The target was a polymerase beta nucleotidyltransferase domain-containing protein from Bacteroidales.

Target sequence: MYGLSDTVITDICSVFRSFPNIDKVLIFGSRAKGTYSEGSDIDLAAVGENITFNQLMDINIQIEDLGLLYKVDVVDYNKNVGTPIGEHIDRVGLLFYEKQ

Starting minibinder sequence: IDKDIVKDILRKILRIARKYNLLNEDIFEYAEGLIKDEDTSIRKLYHFLRFLFKILEKLKKFSPGLDPDAQEAADEIISILYFLIRIIEREQ

In silico complex, binder last:
Amino acid sequence: MYGLSDTVITDICSVFRSFPNIDKVLIFGSRAKGTYSEGSDIDLAAVGENITFNQLMDINIQIEDLGLLYKVDVVDYNKNVGTPIGEHIDRVGLLFYEKQ
Amino acid sequence: IDKDIVKDILRKILRIARKYNLLNEDIFEYAEGLIKDEDTSIRKLYHFLRFLFKILEKLKKFSPGLDPDAQEAADEIISILYFLIRIIEREQ
Repeated sequence: MYGLSDTVITDICSVFRSFPNIDKVLIFGSRAKGTYSEGSDIDLAAVGENITFNQLMDINIQIEDLGLLYKVDVVDYNKNVGTPIGEHIDRVGLLFYEKQ
Repeated sequence: IDKDIVKDILRKILRIARKYNLLNEDIFEYAEGLIKDEDTSIRKLYHFLRFLFKILEKLKKFSPGLDPDAQEAADEIISILYFLIRIIEREQ
């Protein structure tokens, strides 16, 4: 899915599950467009209520600590609404994770 | 590398980023907290520098209509971050 193994997806989603205020995560960029190469970044946008910047940094650090072979970037969707990044997410974003 | 030197470079980066509206306000607030806190570790600074590097690369990638002066400022900051991150990584 998105050129990623199930293990990679599962490991990243486990990080998001530990943050109950995150309702879903969208993937964007080349992997959402289907234009990725093997080494392409994993661009993610977290959607939720009152995501603090401290939480965002904690999420990014925890994902880095997974030791994946990919650069994983997590942004706060709501902080990017109306910006060029937000407009791109709106155009191409696909569901990556959804809280149950 | 000296933590105070890293903080001084970060202050310059933030000044440029603010002038050209490259970052959201919560990023400036978090960075200010890191700079003011004398107990901030080099590791915590390192992770924040990597976050800035990634977000600015993303800004350039997804903002083809970015003002030329803002694009040049983003390029300058990215170059500074790359160099600084490499220095910190070599000393680990």

Nothing was measured in a laboratory: all structures were predicted, and each effect was judged by a computed score.

## Candidate 1: Tyr30Phe

Phenylalanine in place of Tyr30, in binder helix 2, was predicted to weaken binding. The tyrosine had rested against target Phe53, Asn54 and Met57, whereas the candidate could not be placed reliably. Only the hydroxyl was removed, suggesting that it mattered on this partly polar patch.

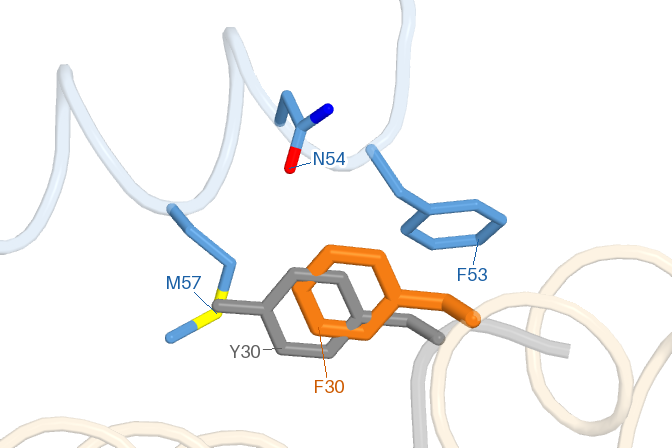
Binder Tyr30 (old, gray) and phenylalanine (new, orange), with target Phe53, Asn54 and Met57 (blue). The close-ups each come from a single predicted structure, whose polar contacts are dashed; the text goes by what most predictions agree on, which may be fewer bonds.

## Candidate 2: Phe62Ile

With isoleucine in place of Phe62, in helix 3, the binder was predicted to bind much worse. The ring had lain against target Phe28, Ile85 and His88, and no dependable arrangement emerged without it. A smaller, branched side chain probably could not span this largely aromatic surface.

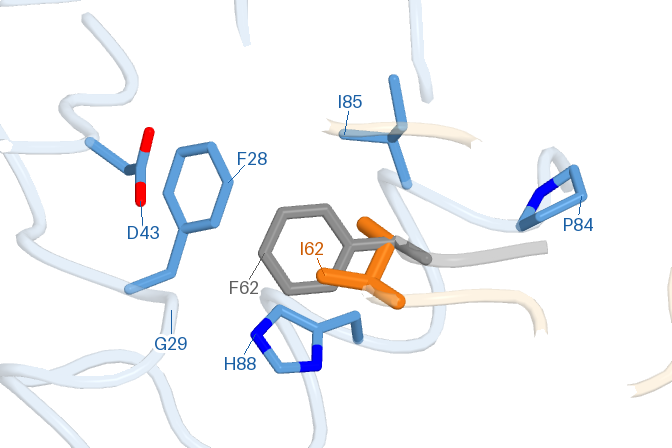
Isoleucine in place of binder Phe62, near target Phe28, Pro84, Ile85 and His88.

## Candidate 3: Phe53His

Histidine in place of the binder's own Phe53, in helix 3, left predicted binding essentially unchanged and was not kept. Either ring only grazed target Lys71, consistent with a peripheral position, although binder Lys54 gained contact with that lysine.

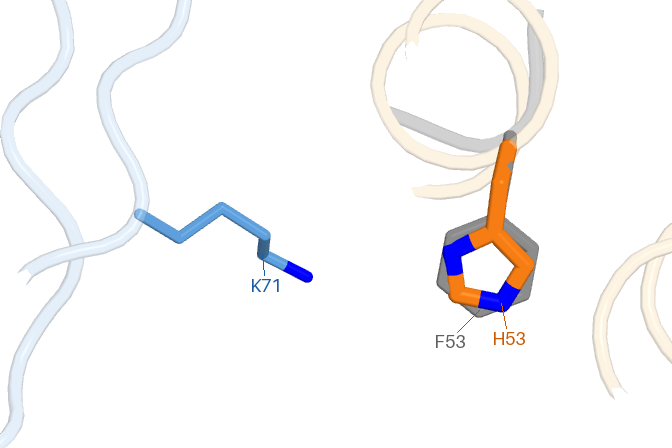
Histidine in place of binder Phe53, beside target Lys71.

## Candidate 4: Tyr30Glu

Glutamate in place of binder Tyr30 was far inferior by the score. Packing against target Phe53, Asn54 and Met57 gave way to an uncertain placement of the binder. A flexible, charged side chain was presumably a poor substitute for a ring covering hydrophobic groups.

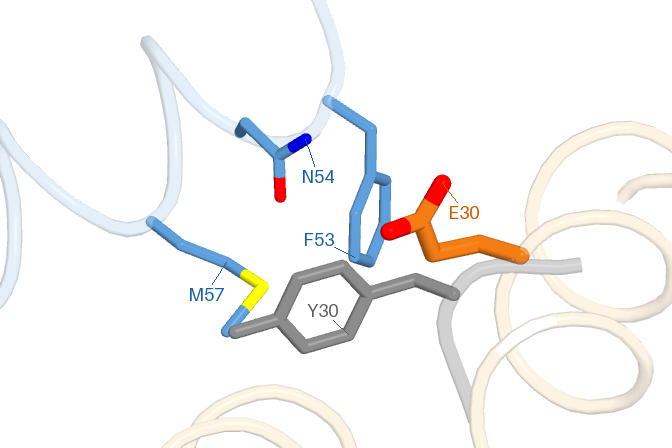
Glutamate in place of binder Tyr30, with target Phe53, Asn54 and Met57.

## Candidate 5: Asp26Arg

Arginine in place of Asp26, in binder helix 2, was predicted to weaken binding greatly. The aspartate had touched target Phe53 and formed a salt bridge with target Lys79. The longer, positive side chain may have fitted poorly or repelled that lysine, but the modelled complex was too uncertain to tell.

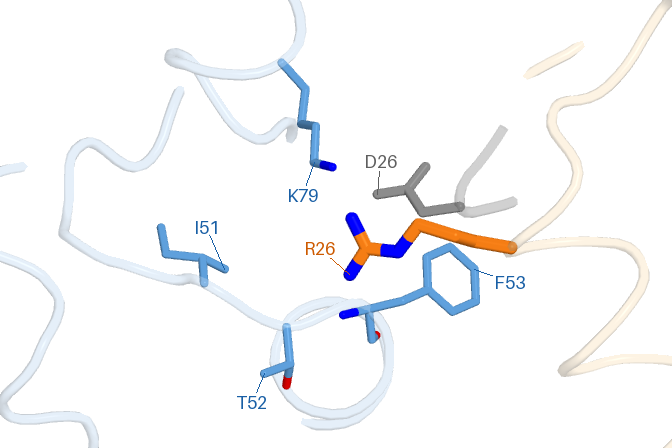
Arginine in place of binder Asp26, near target Phe53 and Lys79.

## Candidate 6: Lys58Leu

With leucine in place of Lys58, in helix 3, the binder was predicted to bind better and became the best design so far. The lysine had contacted target Phe28, Asp73 and Val75, with salt bridges to Asp43 and Asp73. Leucine still met target Phe28 and Asp73 and reached Ile85. Hydrophobic packing apparently outweighed the loss of those bridges, of another from binder Lys54 to target Asp73, and of binder Phe48's contact with target Met57.

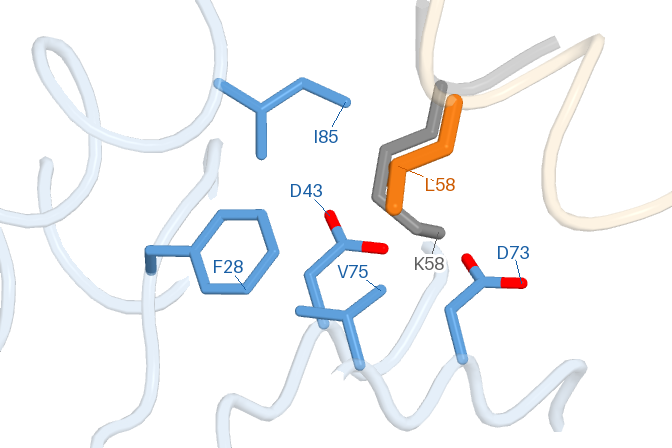
Leucine in place of binder Lys58, among target Phe28, Asp43, Asp73, Val75 and Ile85.

## Candidate 7: Glu57Trp

In the Leu58 design, tryptophan in place of Glu57, in helix 3, was markedly inferior by the score. The glutamate had only brushed target Lys71, and tryptophan only brushed target Asp41. These marginal contacts did not explain the loss.

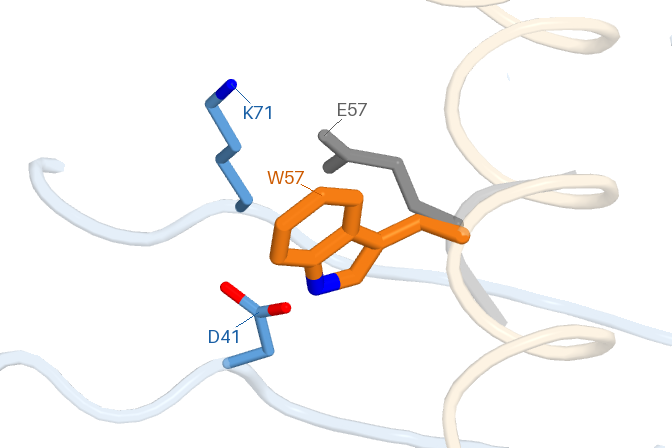
Tryptophan in place of binder Glu57, with target Asp41 and Lys71.

## Candidate 8: Ile27Leu

Leucine in place of Ile27, in binder helix 2, was about equivalent by the score and was not carried forward. Both isomers leaned on target Phe53. Changes elsewhere seemed to balance: for example, binder Tyr30 and Lys44 gained hydrogen bonds to target Asn54, while binder Phe48 left target Phe53.

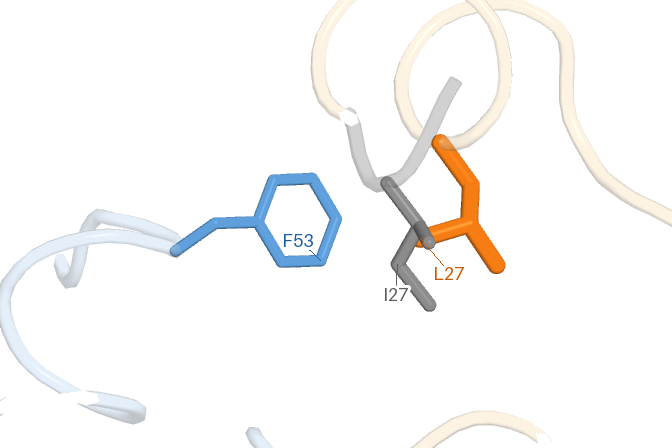
Leucine in place of binder Ile27, beside target Phe53.

## Candidate 9: Asp26Pro

The Leu58 design was predicted to bind far worse with proline in place of Asp26. Here the aspartate only skimmed target Phe53 and Lys79, and proline skimmed Phe53 alone. Besides removing the charge, proline may have disturbed helix 2, since it lacks a backbone amide hydrogen.

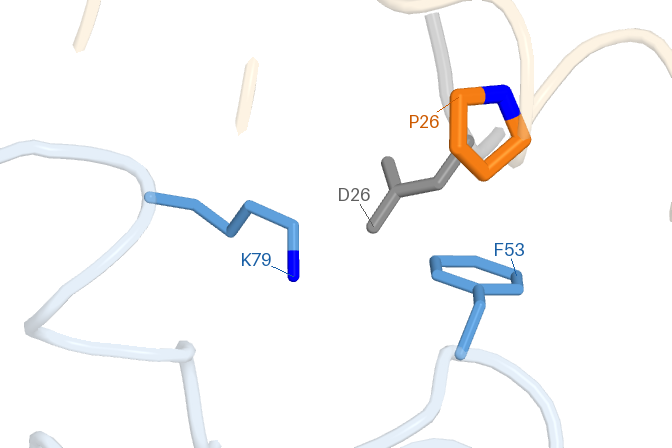
Proline in place of binder Asp26, with target Phe53 and Lys79.

## Candidate 10: Asp26Ile

Isoleucine in place of binder Asp26 was predicted to weaken binding sharply. Yet it sat more firmly against target Phe53 and Lys79 than aspartate had, and binder Lys54 regained its salt bridge to target Asp73. Added contact apparently could not replace a small, acidic side chain.

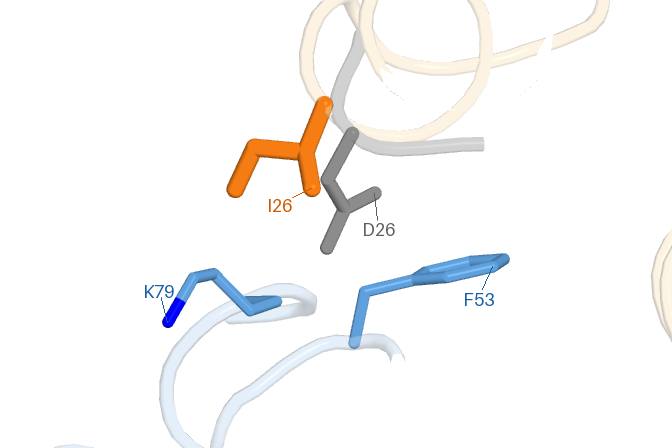
Isoleucine in place of binder Asp26, near target Phe53 and Lys79.

## Candidate 11: Lys61Leu

By the score, leucine in place of Lys61, in binder helix 3, was inferior to the best design so far. The lysine had formed salt bridges with target Asp41 and Asp43, whereas leucine found no lasting partner. This acidic patch likely favored a positive charge.

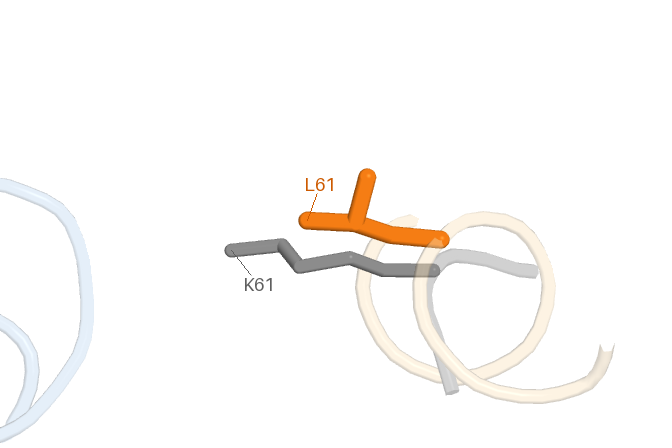
Leucine in place of binder Lys61, with the old binder overlaid on the new pose and no target residue near enough to draw.

## Candidate 12: Phe51Tyr

Tyrosine in place of Phe51, in binder helix 3, was predicted to strengthen binding and joined Leu58 in the best design so far. The ring stayed against target Phe53, Leu56 and Met57 but exchanged Asn60 for Val75. Among other shifts, binder Tyr30 gained a hydrogen bond to target Asn54, and binder Arg43 replaced Arg50 in pairing with target Glu64. The new hydroxyl showed no hydrogen bond to the target, so the benefit may have come from how the ring was seated.

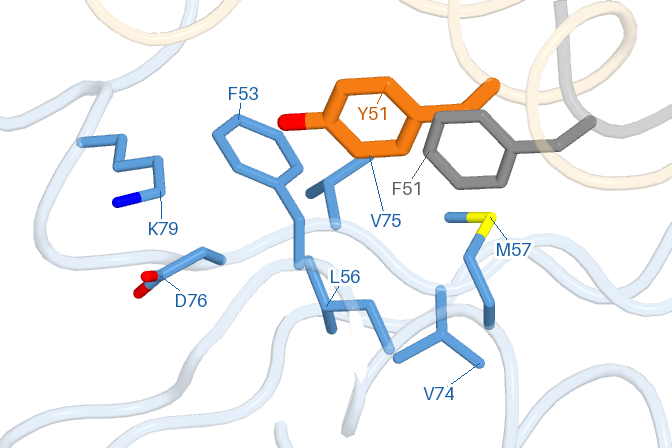
Tyrosine in place of binder Phe51, among target Phe53, Leu56, Met57 and Val75.

## Candidate 13: Asp26Val

With valine in place of Asp26, the design carrying Tyr51 and Leu58 was predicted to bind much worse. Both residues touched target Phe53, but binder Tyr30 lost its packing against target Asn54. Aspartate had no salt bridge to the target here, so its value may have lain partly in positioning helix 2.

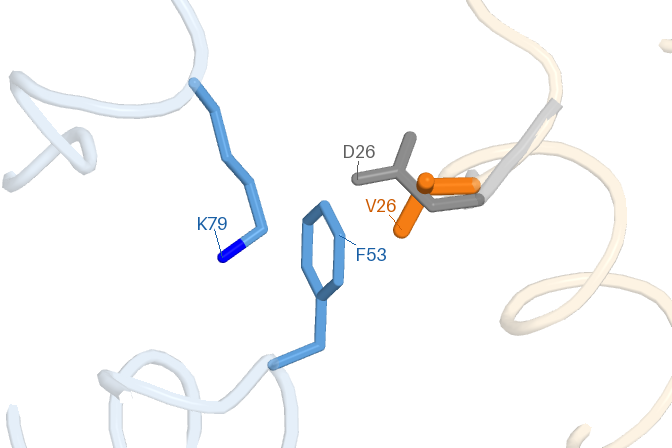
Valine in place of binder Asp26, with target Phe53 and Lys79.

## Candidate 14: Ile27Val

Valine in place of binder Ile27 proved far inferior by the score. It still reached target Phe53, but binder Tyr30 lost its hydrogen bond to target Asn54, binder Lys44 its contact with target Met57, and binder Lys54 a salt bridge to target Asp73. Since leucine had been tolerated, valine was probably too small to support the surrounding interface.

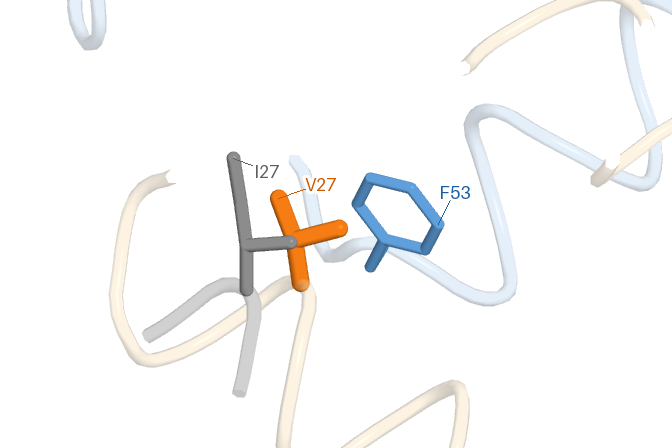
Valine in place of binder Ile27, beside target Phe53.

## Candidate 15: His47Val

Valine in place of His47, in binder helix 3, was predicted to strengthen binding greatly and was kept alongside Tyr51 and Leu58. It retained histidine's packing against target Asn60, Ile61 and Glu64, without the hydrogen bond to Glu64. Binder Lys44 moved from target Met57 to Ile61, binder Phe48 returned to target Phe53, and binder Arg50 took back the bridge to target Glu64. A compact, nonpolar side chain may have let the helices settle together.

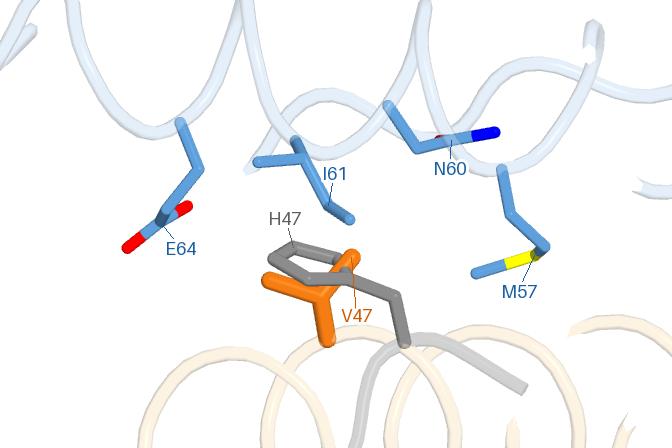
Valine in place of binder His47, with target Met57, Asn60, Ile61 and Glu64.

## Candidate 16: Tyr30Val

The candidate with valine in place of Tyr30 was predicted to bind far worse than the best design so far. Tyrosine had covered target Phe53, Asn54 and Met57, but valine reached only Phe53, which binder Asp26 and Ile27 no longer packed against. The large ring seemed to hold this part of helix 2 on the target.

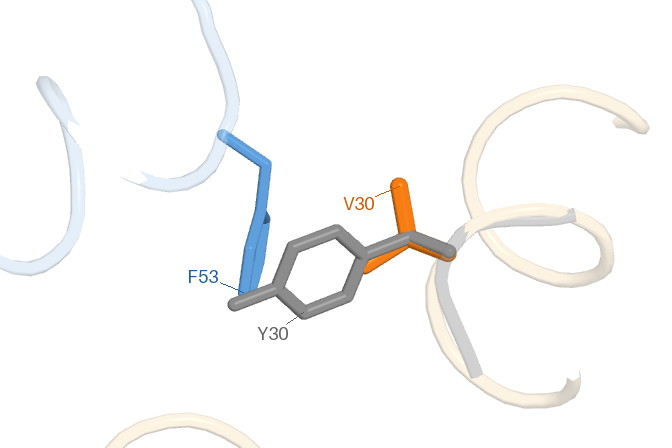
Valine in place of binder Tyr30, beside target Phe53, with the old binder overlaid on the new pose.

## What the predictions favored

The best design overall carried Val47, Tyr51 and Leu58 and was predicted to bind far better than the starting design, with a confidently modelled interface.

Final sequence: IDKDIVKDILRKILRIARKYNLLNEDIFEYAEGLIKDEDTSIRKLYVFLRYLFKILELLKKFSPGLDPDAQEAADEIISILYFLIRIIEREQ

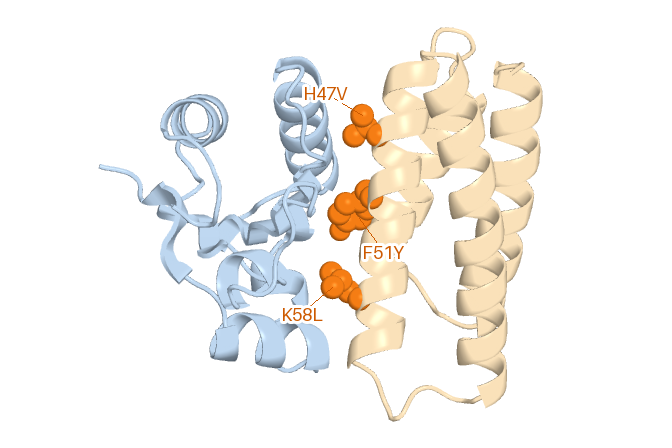
The whole final complex, with the target pale blue, the binder pale orange and the substituted side chains as orange spheres.

Along binder helix 3, the predictions favored compact valine at position 47 against target Ile61, tyrosine at 51 against target Phe53, Leu56, Met57 and Val75, leucine at 58 against target Phe28 and Ile85, and phenylalanine at 62 beside target His88. Binder Arg50 and Lys54, never varied, paired with the target's acidic residues. Lysine was preferred to leucine at binder position 61, although in the final model it lay near the like charge of target Lys33.

In binder helix 2, the predictions favored surrounding target Phe53 with aspartate at 26, isoleucine or leucine at 27, and tyrosine at 30. They disfavored every replacement tried for binder Asp26 or Tyr30, as well as a shorter side chain at 27, tryptophan at 57 and isoleucine instead of the ring at 62.